# Substitutions in a minibinder against sigma-24

## The starting design

The target is RNA polymerase subunit sigma-24 from Bacteroidota. All structures and binding effects here are predictions, and none has been measured.

Target sequence: MEFEYLYKNYSSKIFRVCLGYFNDVEKAKDVMQDTFITVFTHMDELTHHENIPGWIYRIASNKCLRQIENEKKKELIKDYGFLRSNEVDPYMEEKTFVKLHQCIADLPELDRLIIGFFLEDLKQEKIAEILGITHSNVRVRIHRIKEVLSKKMKDDE

Starting binder: MSPEEEADERGERAAQERLGELLEEGVRALRAAQRGLRSPSARREAMRAFRREAFRRVEPFAVRYFYRALRRFLRR

Here is the predicted structure of the unmutated complex.
């Protein structure tokens, strides 16, 4: 399997998981690239394991969780929402995205990874395996994420 | 599926295909240009910079995809 094939097919997926976690485009891009550096370095150590996508997701989640220890990178998450609102129709979706961005920031760090994996269509059992928690725990957290974000999106000013 | 979501999916697919083309052409050219470099870290850093720049074409579509997927999840 060629590294360029993995990068072409998974870079957007890994970027989106990191985006959900860091809530910062530049940080998500940096951590996504670091993930693929690790993939590249270990290409020669590939075994006959059939779950290469899961392997990549596992590397990404580990790098995301380790970044919690870096206070500077938490502050970069806040810079994503630089836009003031414009009231024309194209900007209505932009306003929704800004609000979603704000609401995600309040989720627990584990929940941000869970929703990122879920939106990439990973099965809940696989998410549980990657994160080292029970499938039941993942299911409960996904339900809670939906309730919390839906309520925040409906709140008046 | 809304027309906006369909347009974004077409745009992302086109950007991902362009990424693939850039990777095939550019990695080959970059490896050839790096043949005189002896430092593994310098070669690794040059490749990282190239890949980061190539991903820039995909980035805006990937960002919109994330938020549209999240919005769709909340509407279920």
């Amino acid at each position: 399997m060629e590294f360029e094939y993995l990068y072409k097919n998974y870079s957007s997926k890994i970027f989106r998981v990191c985006l959900g976690y860091f809530n910062d485009v530049e940080k998500a891009k940096d951590v996504m690239q670091d993930t693929f550096i690790t993939v590249f370095t270990h290409m020669d150590e590939l075994t006959h394991h059939e779950n290469i996508p899961g392997w990549i997701y596992r590397i990404a989640s580990n790098k995301c969780l380790r970044q919690i220890e870096n206070e500077k990178k938490k502050e970069l998450i806040k810079d994503y929402g630089f836009l003031r609102s414009n009231e024309v129709d194209p900007y209505m979706e932009e306003k929704t995205f800004v609000k979603l961005h704000q609401c995600i920031a309040d989720l627990p760090e584990l929940d941000r990874l869970i929703i990122g994996f879920f939106l990439e269509d990973l099965k809940q059992e696989k998410i549980a395996e990657i994160l080292g928690i029970t499938h039941s725990n993942v299911r409960v957290r996904i339900h809670r994420i939906k309730e919390v974000l839906s309520k925040k999106m409906k709140d008046d000013e | 599926m809304s027309p906006e979501e369909e347009a974004d999916e077409r745009g992302e697919r086109a950007a991902q295909e362009r990424l693939g083309e850039l990777l095939e052409e550019g990695v080959r050219a970059l490896r050839a240009a790096q043949r005189g470099l002896r430092s593994p870290s310098a070669r690794r850093e040059a490749m990282r910079a190239f890949r980061r720049e190539a991903f820039r074409r995909v980035e805006p579509f990937a960002v919109r995809y994330f938020y549209r997927a999240l919005r769709r999840f909340l509407r279920r």

The binder has 76 residues and two helices. Its first helix lies along target Glu4, Tyr7, Lys8, Ser12 and Arg16. The second runs from an acidic patch at target Glu26, Asp30 and Asp34, past target Phe15, to a hydrophobic surface that includes target Phe97, Leu100, Leu119 and Leu149. Each variant is built on the best design so far, called the working design, and compared with it.

## Val27Thr/Phe73Leu

With Val27Thr/Phe73Leu in place, the binder is predicted to fall far short of the starting design. Binder Val27 rests on target Glu4, and binder Phe73 sits among target Ile115, Phe118, Leu119, Ile142 and Lys146. Leucine may underfill that pocket, but the variant has no reliable placement in which to check.

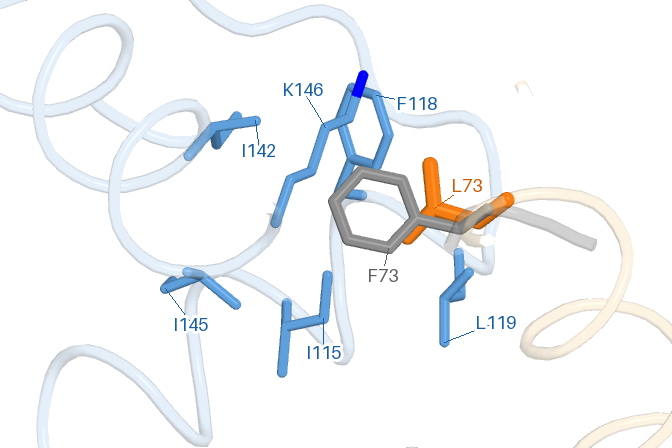
Phe73Leu near target Ile115, Phe118 and Leu119, with the old side chain gray, the new one orange and target residues blue. Only one of the repeated predictions is pictured each time, with dashes for its possible hydrogen bonds; a bond that most other predictions lack is treated as absent in the text.

## Phe55Tyr/Leu70Phe

In the presence of Phe55Tyr/Leu70Phe, modelled binding appears greatly diminished. Binder Phe55 fits against target Ser11, Ser12, Phe15, Lys29 and Met32, and binder Leu70 against target Leu100, Ile104 and Leu119. Both grow larger, so crowding is plausible, though the resulting pose is too uncertain to say.

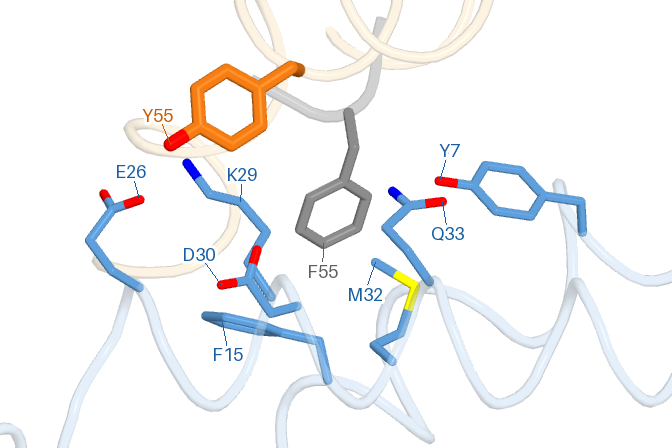
Phe55Tyr laid onto the earlier pose, near target Phe15, Lys29 and Met32.

## Arg44Glu/Arg71Ile

Predicted binding after Arg44Glu/Arg71Ile remains comparable. Binder position 44 has no lasting target contact with either charge. Binder Ile71 settles against target Thr96, Phe97 and Leu100, which the arginine only grazes, but the pair brings no clear gain and is not kept.

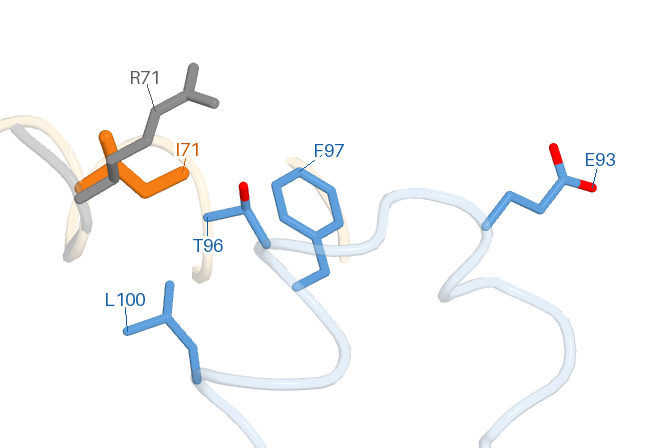
Arg71Ile beside target Thr96, Phe97 and Leu100.

## Tyr67Leu/Arg68Trp

Tyr67Leu/Arg68Trp makes the computed affinity fall sharply. Binder Tyr67 lies on target Phe97 and Leu100 and hydrogen-bonds to target His101, while binder Arg68 also touches target Phe97. Losing one ring or adding a bulky one next door could disturb this patch, and no dependable pose emerges.

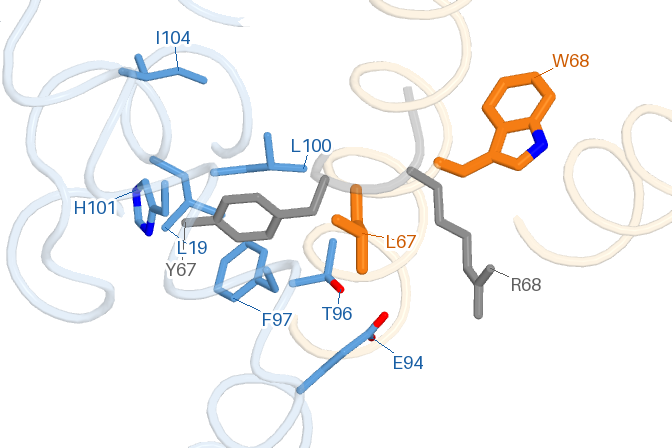
Tyr67Leu/Arg68Trp near target Phe97, Leu100 and His101.

## Leu19Met/Tyr65Ile/Leu74Phe

Introducing Leu19Met/Tyr65Ile/Leu74Phe increases the predicted affinity. Binder Met19 keeps target Tyr7 and also reaches target Lys8, and binder Ile65 stays against target Arg16. Binder Phe74 retains target Leu149 and exchanges target Lys146 for Leu100 and Met153, greasy partners that suit a ring. Binder Glu17 also gains a salt bridge to target Lys8. The credit cannot be divided, and all three substitutions enter the working design.

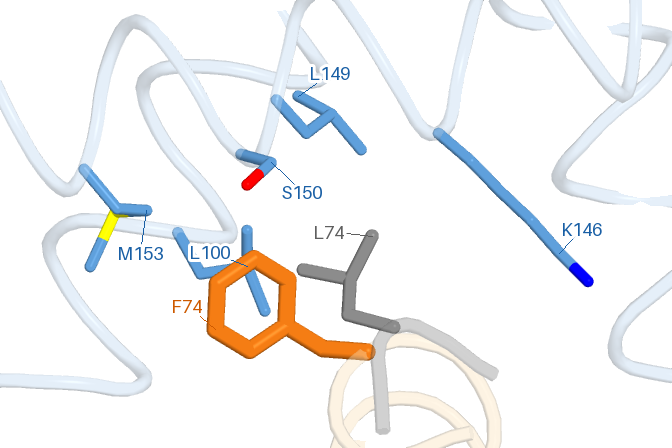
Leu74Phe among target Leu100, Leu149 and Met153.

## Glu24Leu/Phe73Tyr

If Glu24Leu/Phe73Tyr is made, predicted binding is much poorer. Binder Glu24 only brushes target Glu4, whereas binder Phe73 is lodged against target Ile115, Phe118 and Leu119. A hydroxyl may be costly in that nonpolar setting, although the variant cannot be placed with confidence.

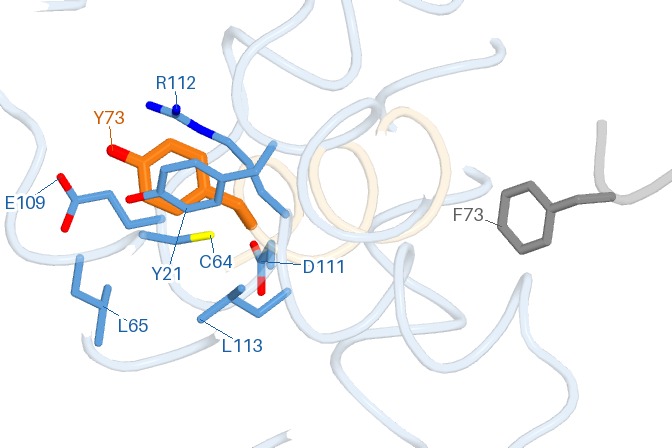
Phe73Tyr laid onto the earlier pose, with target Tyr21, Arg112 and Leu113 among the residues drawn.

## Ala62Glu/Arg76Phe

With Ala62Glu/Arg76Phe, the binder is expected to underperform the working design by a wide margin. Binder Ala62 sits against target Phe15, and the terminal binder Arg76 just reaches target Phe118. A longer, charged side chain may not fit against the Phe15 ring, but no settled pose confirms this.

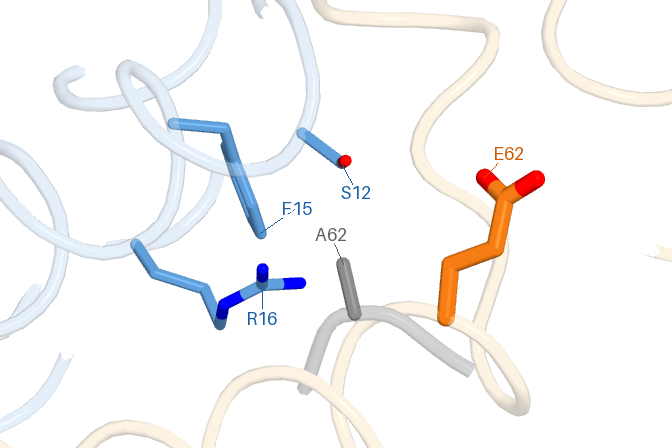
Ala62Glu laid onto the earlier pose, near target Ser12, Phe15 and Arg16.

## Glu12Gln/Glu17Pro/Arg44Lys

With Glu12Gln/Glu17Pro/Arg44Lys present, computed binding appears much weaker. Binder position 12 loses its salt bridge to target Arg16 and hydrogen bond to target Ser12, and position 17 loses its salt bridge to target Lys8. Binder position 44 stays unengaged. Proline may also distort the first helix, which would fit binder Gln16 and Met19 losing contacts.

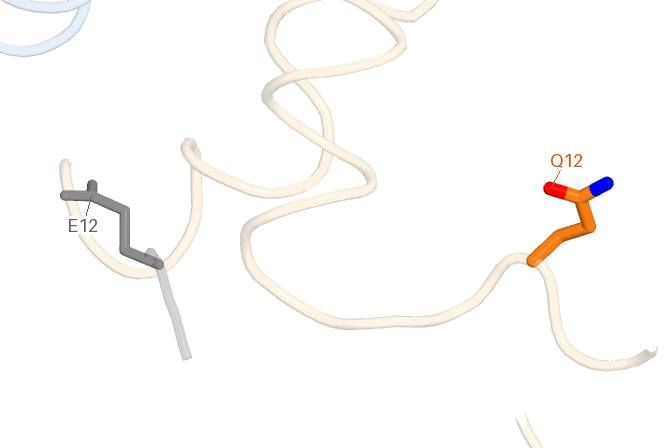
Glu12Gln with the old binder laid onto the new pose, and no target residue close enough to draw.

## Arg51Thr/Arg71Leu

After Arg51Thr/Arg71Leu, predicted binding improves. Binder Arg51 lies against target Tyr7 and Gln33; threonine adds target Phe3 and hydrogen-bonds to Gln33 and, through a backbone interaction, to Tyr7. Binder position 71 trades a salt bridge with target Glu93 and contact with Phe97 for packing against Glu93 and Thr96. An uncharged residue may suit the aromatic surroundings of position 51, though neither change is isolated. Both are carried forward.

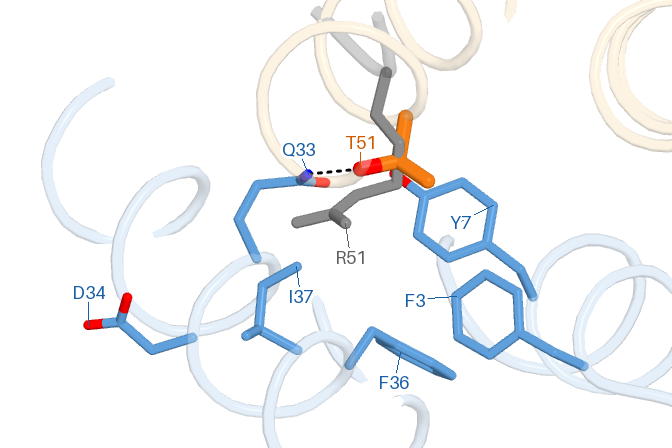
Arg51Thr near target Phe3, Tyr7 and Gln33.

## Glu12Asn/Val63Met

The binder is modified by Glu12Asn/Val63Met, and its modelled affinity falls. Binder Met63 extends beyond target Phe15 to Val25 and Phe82, but binder Asn12 holds neither target Ser12 nor Arg16. Binder Gln16 and Glu17 lose their polar links too, so a looser first helix may outweigh the added packing.

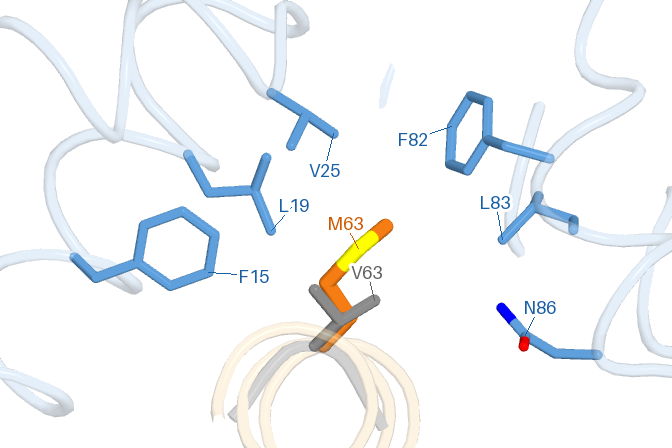
Val63Met among target Phe15, Val25 and Phe82.

## Tyr67Phe/Phe74Leu

Introducing Tyr67Phe/Phe74Leu leaves the predicted affinity about unchanged, and the working design stays. Binder Tyr67, here hydrogen-bonded to the backbone of target Glu93 and Glu94, gives way to a ring lying on target Phe97, Leu100 and His101. Binder Leu74 returns to target Lys146 and Leu149. Neither the hydroxyl at 67 nor the ring at 74 seems essential, unless the changes offset each other.

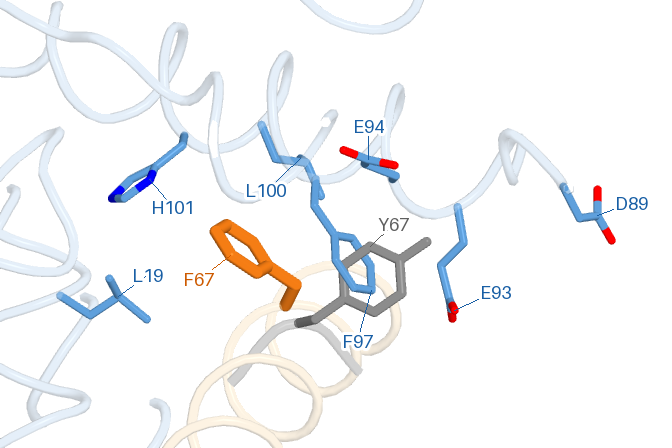
Tyr67Phe beside target Phe97, Leu100 and His101.

## Glu12Ala/Ala69Asn/Leu71Gln

With Glu12Ala/Ala69Asn/Leu71Gln made, binding is likely to be poorer, according to the prediction. Binder Asn69 adds a hydrogen bond to the backbone of target Leu119, and binder position 71 shifts from target Glu93 and Thr96 to Phe97. Binder Ala12 cannot pair with target Arg16, and binder Phe66 slips off target Phe97 and Leu119; either loss could contribute.

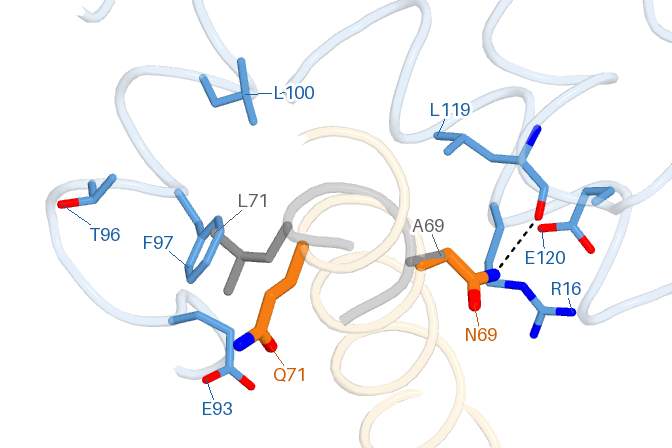
Leu71Gln and Ala69Asn near target Thr96, Phe97 and Leu119.

## Thr51Phe/Leu71Ala

Carrying Thr51Phe/Leu71Ala, the binder is predicted to outperform the working design. Binder Phe51 gives up the hydrogen bond to target Gln33 but keeps target Phe3 and Tyr7 and adds Phe36, Ile37 and Phe40. Binder Leu30 now meets target Phe40 as well. Binder Ala71 leaves target Glu93 and Thr96 and scarcely reaches Leu100, so filling the aromatic cluster is the likelier source of the gain. Both substitutions join the working design.

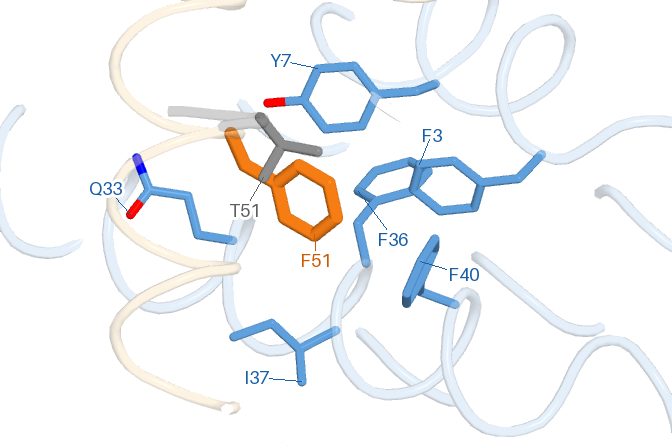
Thr51Phe among target Phe3, Tyr7, Phe36, Ile37 and Phe40.

## Arg48Lys/Arg76Asp

In the presence of Arg48Lys/Arg76Asp, modelled binding appears unaffected, and the pair is not adopted. Binder Lys48 preserves the salt bridges to target Asp30 and Asp34 and the contact with target Ile37. Binder position 76 keeps its backbone hydrogen bond to target Lys146, which may explain why its charge can be reversed.

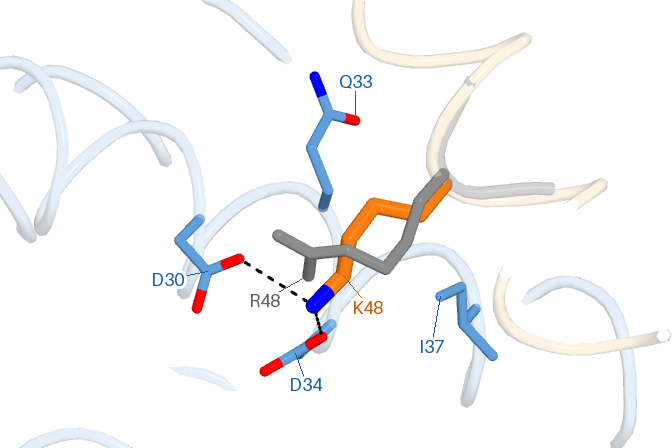
Arg48Lys beside target Asp30, Asp34 and Ile37.

## Met19Arg/Ile65Tyr

Computed binding deteriorates markedly after Met19Arg/Ile65Tyr. Binder Met19 lies against target Tyr7 and Lys8, whereas arginine finds no steady partner, perhaps repelled by the lysine. Binder Tyr65 still touches target Arg16, as it does in the starting design, so position 19 is the stronger suspect.

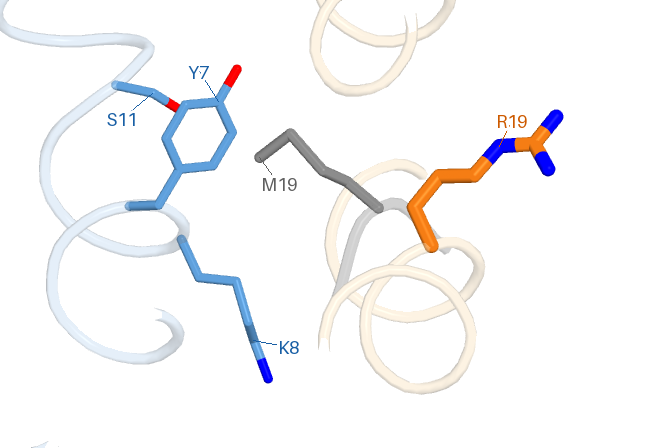
Met19Arg near target Tyr7, Lys8 and Ser11.

## Phe55Thr/Leu70Pro/Phe73Leu

Through Phe55Thr/Leu70Pro/Phe73Leu, the predicted affinity drops steeply. Binder Thr55 loses target Ser11, Ser12 and Phe15, despite new contacts with target Tyr7 and Gln33. Binder Pro70 keeps only target Leu100 and may bend the helix. Binder Leu73 picks up target Leu100 but no longer reaches Ile142, Ile145 or Lys146. The smaller side chains probably leave these hydrophobic sites underfilled.

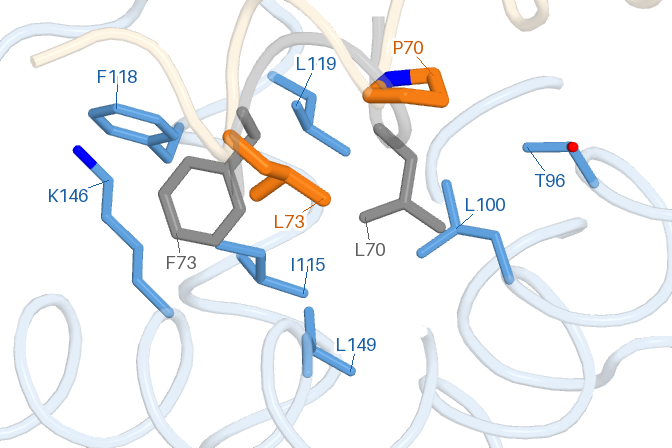
Phe73Leu and Leu70Pro near target Leu100, Ile115, Phe118 and Leu119.

## Glu12Gly/Leu23Phe/Ile65Ser

Introducing Glu12Gly/Leu23Phe/Ile65Ser decreases the expected affinity. Binder Phe23 keeps target Glu4 and Tyr7 and swaps Lys8 for Phe3. Binder Gly12 forfeits the salt bridge to target Arg16, and binder Ser65 hardly reaches that residue. Releasing this arginine from both helices is a plausible cause.

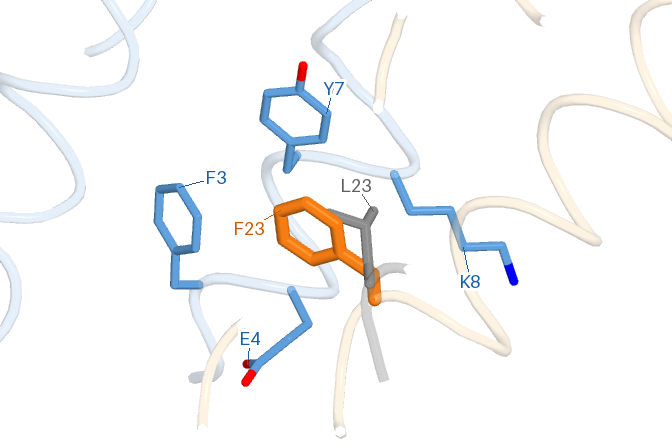
Leu23Phe beside target Phe3, Glu4, Tyr7 and Lys8.

## Phe51Arg/Ile65Arg

If Phe51Arg/Ile65Arg is made, predicted binding is far poorer. Binder Arg51 retains target Phe3 and Tyr7 but loses Phe36, Ile37 and Phe40. Binder Arg65 replaces nonpolar contact with a positive charge close to target Arg16. Lost packing and repulsion may both count.

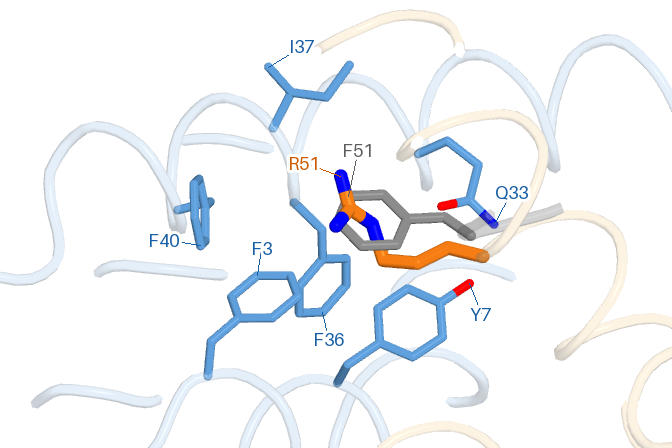
Phe51Arg near target Phe3, Tyr7, Phe36 and Phe40.

## Leu30Arg/Phe55Ile

With Leu30Arg/Phe55Ile in place, the binder is computed to trail the working design badly. Binder position 30 lets go of target Phe40. Binder Ile55 keeps target Lys29 and Met32 but loses Ser11, Ser12 and Phe15, suggesting that it cannot span the site as the ring does.

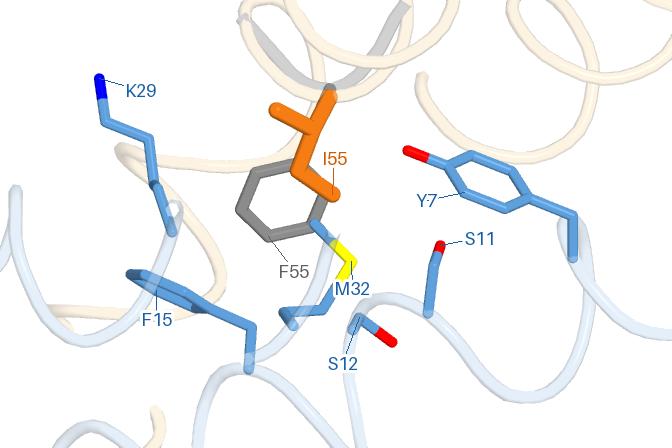
Phe55Ile near target Phe15, Lys29 and Met32.

## The final design

The best design is the one reached with Thr51Phe/Leu71Ala. It differs from the start by Leu19Met/Arg51Phe/Tyr65Ile/Arg71Ala/Leu74Phe and is predicted to bind far better, with a confidently modelled interface.

Final binder: MSPEEEADERGERAAQERMGELLEEGVRALRAAQRGLRSPSARREAMRAFFREAFRRVEPFAVRIFYRALARFFRR

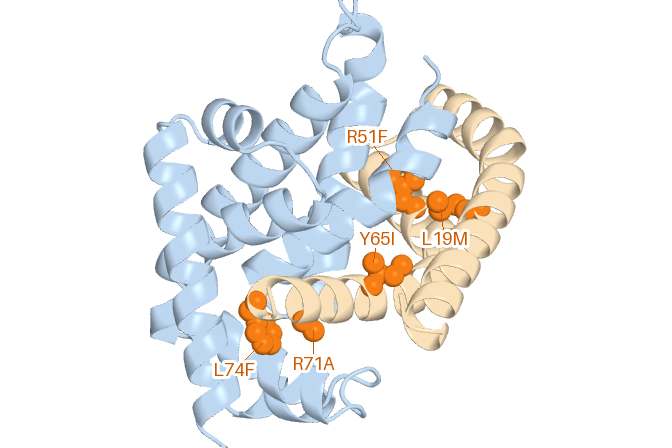
The final complex, with the target pale blue, the binder pale orange and side chains that differ from the start as orange spheres.

## What this target wants

The predictions favor a second helix anchored by aromatic side chains: binder Phe51 in the cluster around target Tyr7 and Phe40, Phe55 between target Phe15 and Met32, and Phe73 against target Ile115, Phe118 and Leu119. Binder Phe66, never varied, and Leu70 cover target Ile104 and Leu119. Tyrosine or phenylalanine serves at binder position 67, and phenylalanine or leucine at 74.

Around this core, they favor nonpolar residues at binder positions 19, 30 and 65, a small one at 62, glutamate at 12 facing target Arg16, and arginine or lysine at 48 facing target Asp30 and Asp34. Binder position 71 needs little bulk.

They argue against replacing Phe55 or Phe73, even with tyrosine, against proline within the helices, and against positive charges facing target Lys8 or Arg16. Since every variant combines substitutions, these preferences for single positions remain inferences.